# Minibinder variants against a fungal protein-tyrosine phosphatase

The target was a protein-tyrosine phosphatase from Microbotryomycetes. Its site combined a hydrophobic stretch near the N-terminus with neighbouring charged loops.

Target sequence: MATLVDSLVARRDTQGVLFPPLNFAMVVPGVYRSGHPNKGNFPFLDTLNLKSIMYLSTDNYRHDTYTWARQKGLKIVHLRLDISKDPAVEVDSEMIRKAIEVVLDSRNLPILIHDNKGRIVPSIISAILRLMCDWTLDAALAEYRKFFPSTEDWVHDDPAEIEKGAKKKKDKERIADLRLIEWFDLGAIEYAPEHAPSWLER

Starting minibinder, 76 residues: GLSPDFYEFNGFIVYNQDSILGLKIQIELYERELAKAKNSPDAGSPDDQKEIADVEEWIEELEAKLKKAEKAAAAQ

Co-folded model of the target and the binder:
Amino acid sequence: MATLVDSLVARRDTQGVLFPPLNFAMVVPGVYRSGHPNKGNFPFLDTLNLKSIMYLSTDNYRHDTYTWARQKGLKIVHLRLDISKDPAVEVDSEMIRKAIEVVLDSRNLPILIHDNKGRIVPSIISAILRLMCDWTLDAALAEYRKFFPSTEDWVHDDPAEIEKGAKKKKDKERIADLRLIEWFDLGAIEYAPEHAPSWLER
Amino acid sequence: GLSPDFYEFNGFIVYNQDSILGLKIQIELYERELAKAKNSPDAGSPDDQKEIADVEEWIEELEAKLKKAEKAAAAQ
């Protein structure tokens, strides 16, 4: 079964090129985010020298990824965080706080935080980390939106606008996530100052 | 320098996951996962059926993203 990936790896001009997982990015030094890795991504992830991997989903870990993480000796943090398809249903803020507290312990870094698509939960956490670094709310929300489809086609979930004939679209912005980021209680986050990452300022 | 299909990361050359080529690679990687899940001896389990459905949804979303990127490139 020769495939596009096998062909690209075999070609001279692409030999040794690595493939990041879906929606991968570095948030801050030592903190990476993505969707669920697969076997083809493991050589790339090996270059990150991860100490920890965090899965933020009620789904079971996929066997290949769990096996790879165990074989690499990673600390596996699985937070079974439920995500509603209803854009008005708020994610459990206590689970988000727990995830952030893991990230704020430098002994866990470098860390990959991920869910299935690398859109919702990693983006919420990234935005809150930006707020902790004294970014404006607008800049933090821009960070959250980075991995979503273009917002030019989104319609507000304002009932008054809908009643006034505003065009309804199938994909709606997750307003509950925006509220969670805006009102997140940063003062409730606990971490050991002696193990705080270098990018965190108080 | 490097084609826009690639970038350097930690001393390695990495596919740009937002490029047309990077999207094709991601779709192929998920198609491999899907085939493996469908051919597993445990394919009938609820966990495996959930994985298959999720991966099929992710492929569909990536194919839409690829189609949009190809349309934008053709308009150049």

The binder's second strand paired with the backbone of target L18, helix 1 covered target V5, L8 and F19, and helix 2 faced target D59, R62, K117 and R119. All structures and binding outcomes here were computed, not measured.

Each variant was built on and compared with the template, the best design so far. Residues belong to the binder unless marked as the target's.

## 1. I13->V + Q17->H + L21->E + E28->D

Strand residue I13 touched target V17, and loop residue Q17 hydrogen-bonded to the backbone of target N23 and F24. In helix 1, L21 lay against target L8, and E28 bonded to target T3. Predicted binding was weaker.

V13 kept its contacts, but H17 lost the backbone bonds, E21 moved to target L4, and D28 had no steady partner. Lost hydrogen bonds or a charge beside hydrophobic residues could have been responsible.

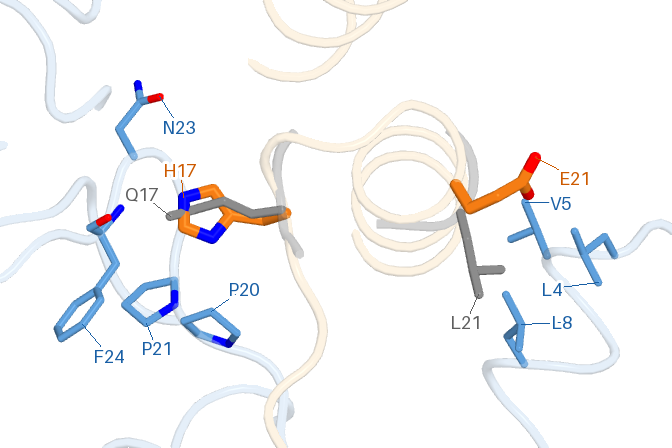
Q17->H and L21->E (old side chains gray, new orange) with target L4, L8, P20, N23 and F24 (blue). Here and below, any dashes link polar atoms that lie close in one sampled model; some don't hold up in repeat predictions, and the text doesn't count them.

## 2. W58->T

W58, in helix 2, rested against target R62, N116 and K117. Predicted affinity rose sharply, and this variant became the template.

T58 only grazed target L22 and K117, while D47 and K50 gained packing against target N60 and D59, respectively. The bulky indole had probably kept the helix from settling against these polar loops.

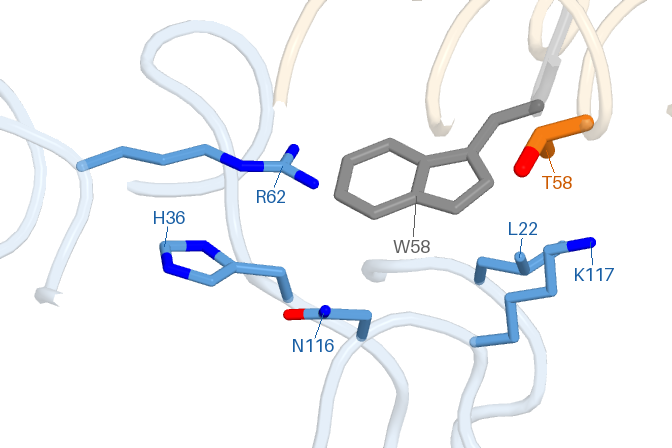
W58->T with target L22, R62, N116 and K117.

## 3. I25->V

In helix 1, I25 sat among target L4, V5, L8 and F19. Predicted binding was about the same, so the template stayed.

V25 still reached target L4 and F19, which apparently sufficed despite the missing carbon.

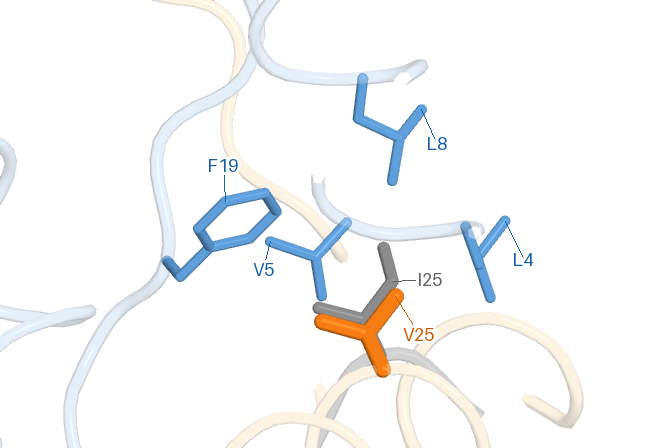
I25->V with target L4, V5, L8 and F19.

## 4. N10->L

N10, in the loop between the strands, made only glancing contact with target T47. The mutation made predicted binding much weaker.

L10 met target L18 and the binder shifted, taking F12 off target L18 and T47, and F9 off target L48. Asparagine suits tight turns, so leucine may have distorted this one or competed with F12.

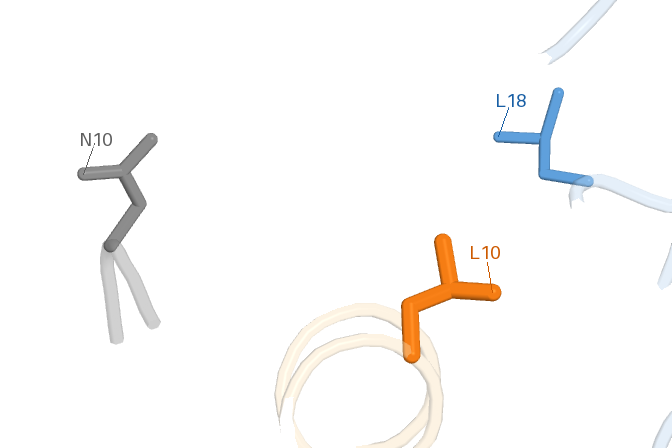
N10->L near target L18, with the old binder overlaid on the new pose.

## 5. F12->E + Q17->V + E51->M + E61->Q

F12 covered target L18 and T47, and Q17 bonded to the target backbone. In helix 2, E51 touched target R62, and E61 formed salt bridges with target K117 and R119. Predicted affinity fell steeply.

E12 put a charge against hydrophobic target L18, and V17 traded hydrogen bonds for packing on target F19 and P20. These seemed the likelier costs, though neither was isolated. M51 still touched target R62, and Q61 hydrogen-bonded to target R119.

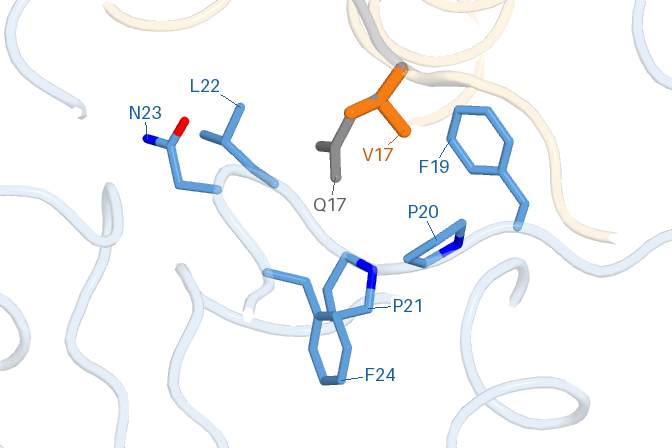
Q17->V with target F19, P20, N23 and F24.

## 6. Q17->L + I25->M + E51->H + D54->E

Q17 bonded to the target backbone, I25 filled the hydrophobic patch, and E51 touched target R62. D54, in helix 2, bonded to target N116 near target D59. Predicted affinity hardly moved, and the template was retained.

L17 lay on target F19 and P20, M25 contacted target V5 and F19, and H51 and E54 kept their partners. Q17's hydrogen bonds were thus dispensable in this combination, perhaps offset by leucine packing or a new salt bridge from D48 to target R62.

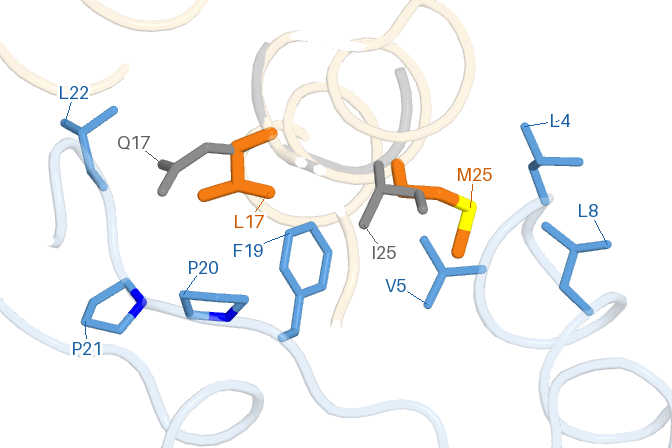
Q17->L and I25->M with target V5, L8, F19 and P20.

## 7. F6->V + Q17->V + E28->I + K50->R

F6, in the first strand, lay on target V17. Q17 bonded to the target backbone, E28 bonded to target T3 and V5, and K50 paired with target D59. Predicted binding was far weaker.

R50 preserved the salt bridge, but V6 scarcely reached target V17, binder V17 lost the backbone bonds, and I28 made no lasting contact. Several losses probably added up.

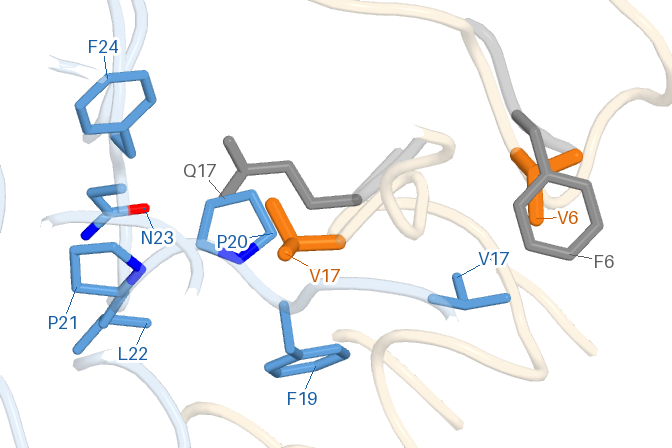
Q17->V and F6->V with target V17, F19, P20, N23 and F24.

## 8. Y15->M + D54->Q

Y15, in the second strand, touched target F19 and P20 and shared a backbone hydrogen bond with target L18. D54 bonded to target N116, close to the like charge of target D59. Predicted binding was stronger, and both mutations entered the template.

M15 kept the backbone bond and lay against target V17 and F19, while Q54 hydrogen-bonded to target D59. Either a more adaptable hydrophobic side chain or relieved repulsion could have helped.

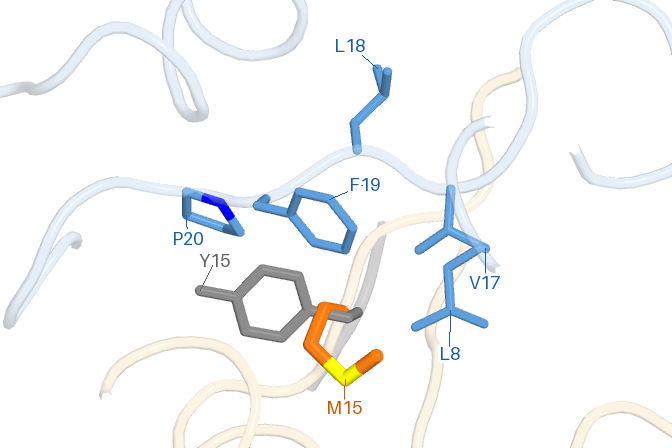
Y15->M with target V17, L18, F19 and P20.

## 9. M15->P + Y30->H + K36->D + Q54->D

M15 contacted target V17, L18 and F19. In helix 1, Y30 touched target L22 and K36 paired with target D64, while Q54 bonded to target D59. Predicted affinity rose, making this the new template.

P15, lacking an amide hydrogen, lost the bond to target L18 but kept its packing. H30 only brushed target L22 and N38. D36 and D54 formed salt bridges with target K39 and R62, respectively, despite nearby acidic residues, and F9 gained contact with target F24 and Y32. The new pairings or a stiffer strand may have outweighed the losses.

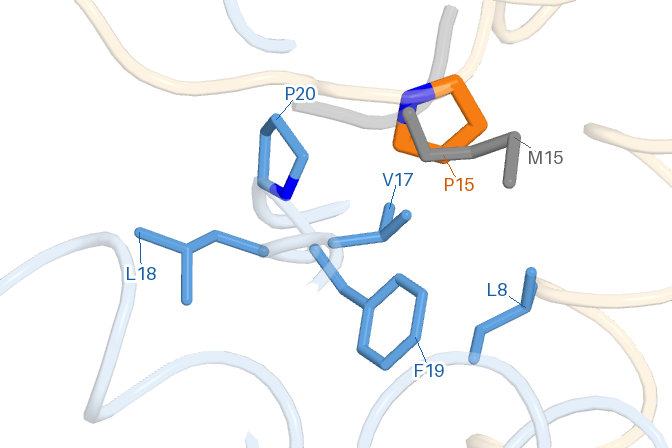
M15->P with target V17, L18 and F19.

## 10. E61->Q

E61 formed salt bridges with target K117 and R119. Removing its charge left predicted binding essentially unchanged, and the template stood.

Q61 still lay against target K117 and hydrogen-bonded to target R119, suggesting that a neutral polar group was enough.

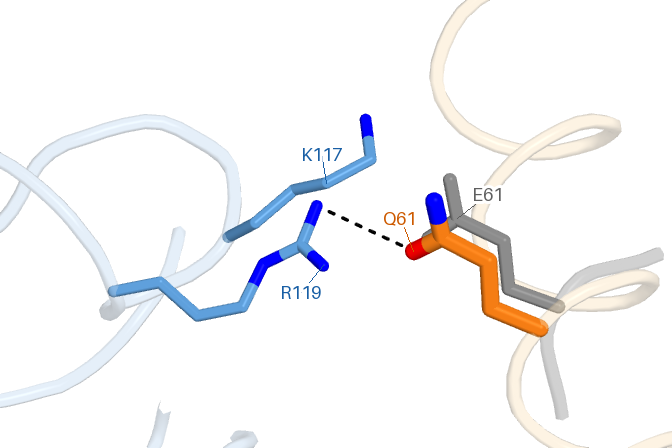
E61->Q with target K117 and R119.

## 11. H30->F + K68->Q

H30 lightly touched target L22 and N38, and K68, late in helix 2, paired with target D157. Predicted affinity held steady, and neither mutation was kept.

F30 packed against target L22, while Q68 lost the salt bridge and skimmed target W154. The effects may have been small or may have cancelled.

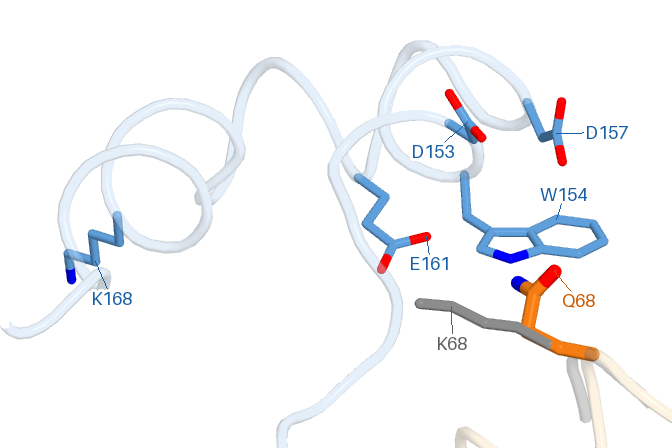
K68->Q with target D153, W154, D157 and E161.

## 12. A64->Y

A64, in helix 2, had no consistent target partner. With tyrosine there, predicted binding was similar, so alanine remained.

Y64 found no partner either, so the added ring apparently contributed little.

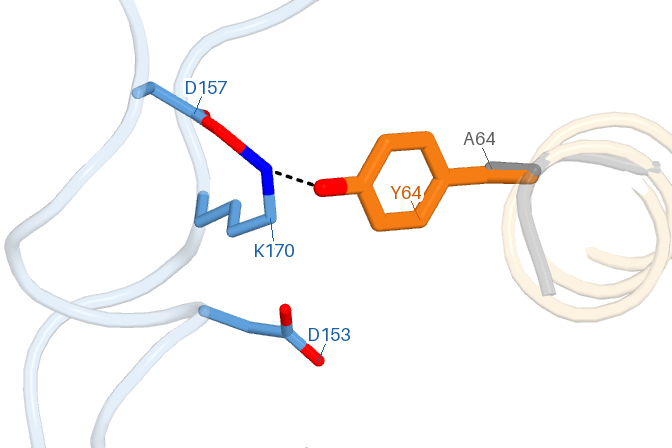
A64->Y with target D153, D157 and K170.

## 13. Q26->I + K50->Y

Q26, in helix 1, bonded to the backbone of target P20 and touched target L22. K50 formed a salt bridge with target D59. A large fall in predicted affinity followed.

I26 touched target P20 without the hydrogen bond, and Y50 had no stable contact. The binder shifted, pulling F6 off target V17 and F9 off target F24 and Y32. One or both polar contacts had probably held it in register.

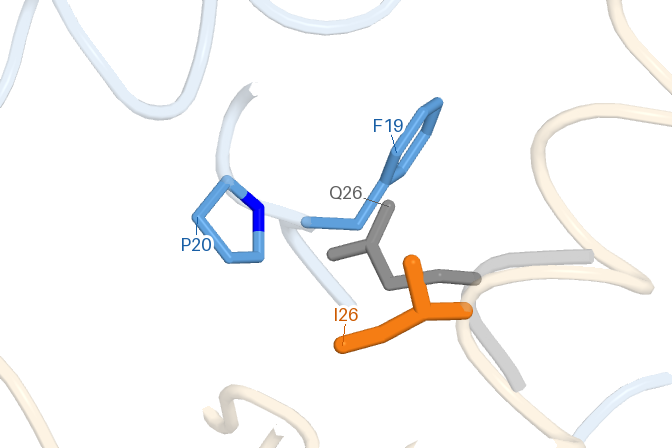
Q26->I near target F19 and P20, with the old binder overlaid on the new pose.

## 14. I25->V

In this template, I25 touched target L4, L8 and F19. Predicted affinity stayed level, and isoleucine was retained.

As in variant 3, V25 reached target L4 and F19, suggesting that its contact with target L8 was expendable.

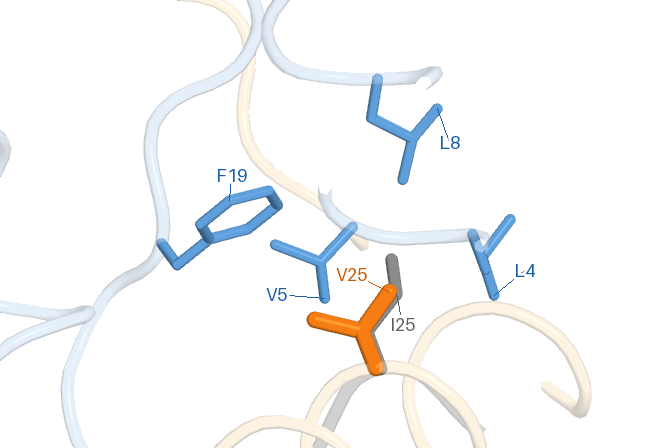
I25->V with target L4, V5, L8 and F19.

## 15. E51->Q

E51 lay against target R62 without a salt bridge. Predicted binding showed no clear change, leaving the template as it was.

Q51 packed in the same way, so shape probably mattered more than charge here.

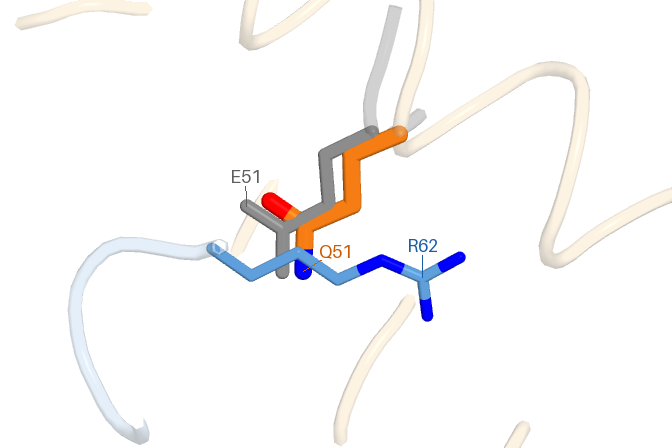
E51->Q with target R62.

## 16. L21->K

L21, early in helix 1, rested on target L4. Predicted affinity was comparable, and the mutation was not carried forward.

K21 made only faint contact with target L4, suggesting that this packing contributed little.

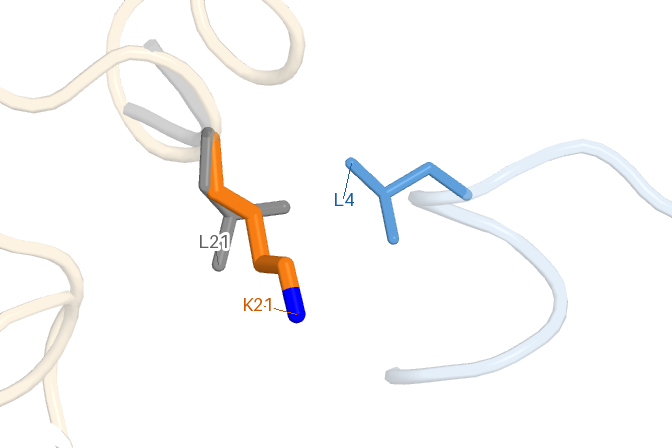
L21->K with target L4.

## What the predictions favored

Variant 9 was best overall, with much stronger predicted binding than the start. Its net mutations were Y15->P + Y30->H + K36->D + W58->T.

Final sequence: GLSPDFYEFNGFIVPNQDSILGLKIQIELHERELADAKNSPDAGSPDDQKEIADVEETIEELEAKLKKAEKAAAAQ

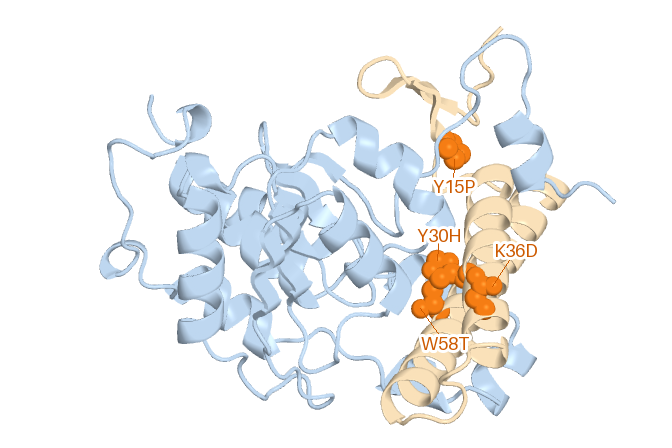
The final complex, with the target pale blue, the binder pale orange and side chains differing from the start as orange spheres.

The predictions favored hydrophobic strand residues at 6, 9, 12, 14 and 15 over target V17 to P20, F24 and F44, with aliphatic residues at 25 and 29 against target F19. Polar side chains bordered this core: Q17 and Q26 bonded to the target backbone, and E28 and R32 to target T3.

Along helix 2, the clearest preference was for small threonine over tryptophan at 58. The best design also paired K50 with target D59 and D54 with target R62, while 51 and 61 each accepted glutamine.

The predictions disfavored leucine at 10. Evidence from combined mutations also argued against acidic residues at 12 or 21, valine at 6 or 17, and removing the polar contacts of 26, 28 or 50.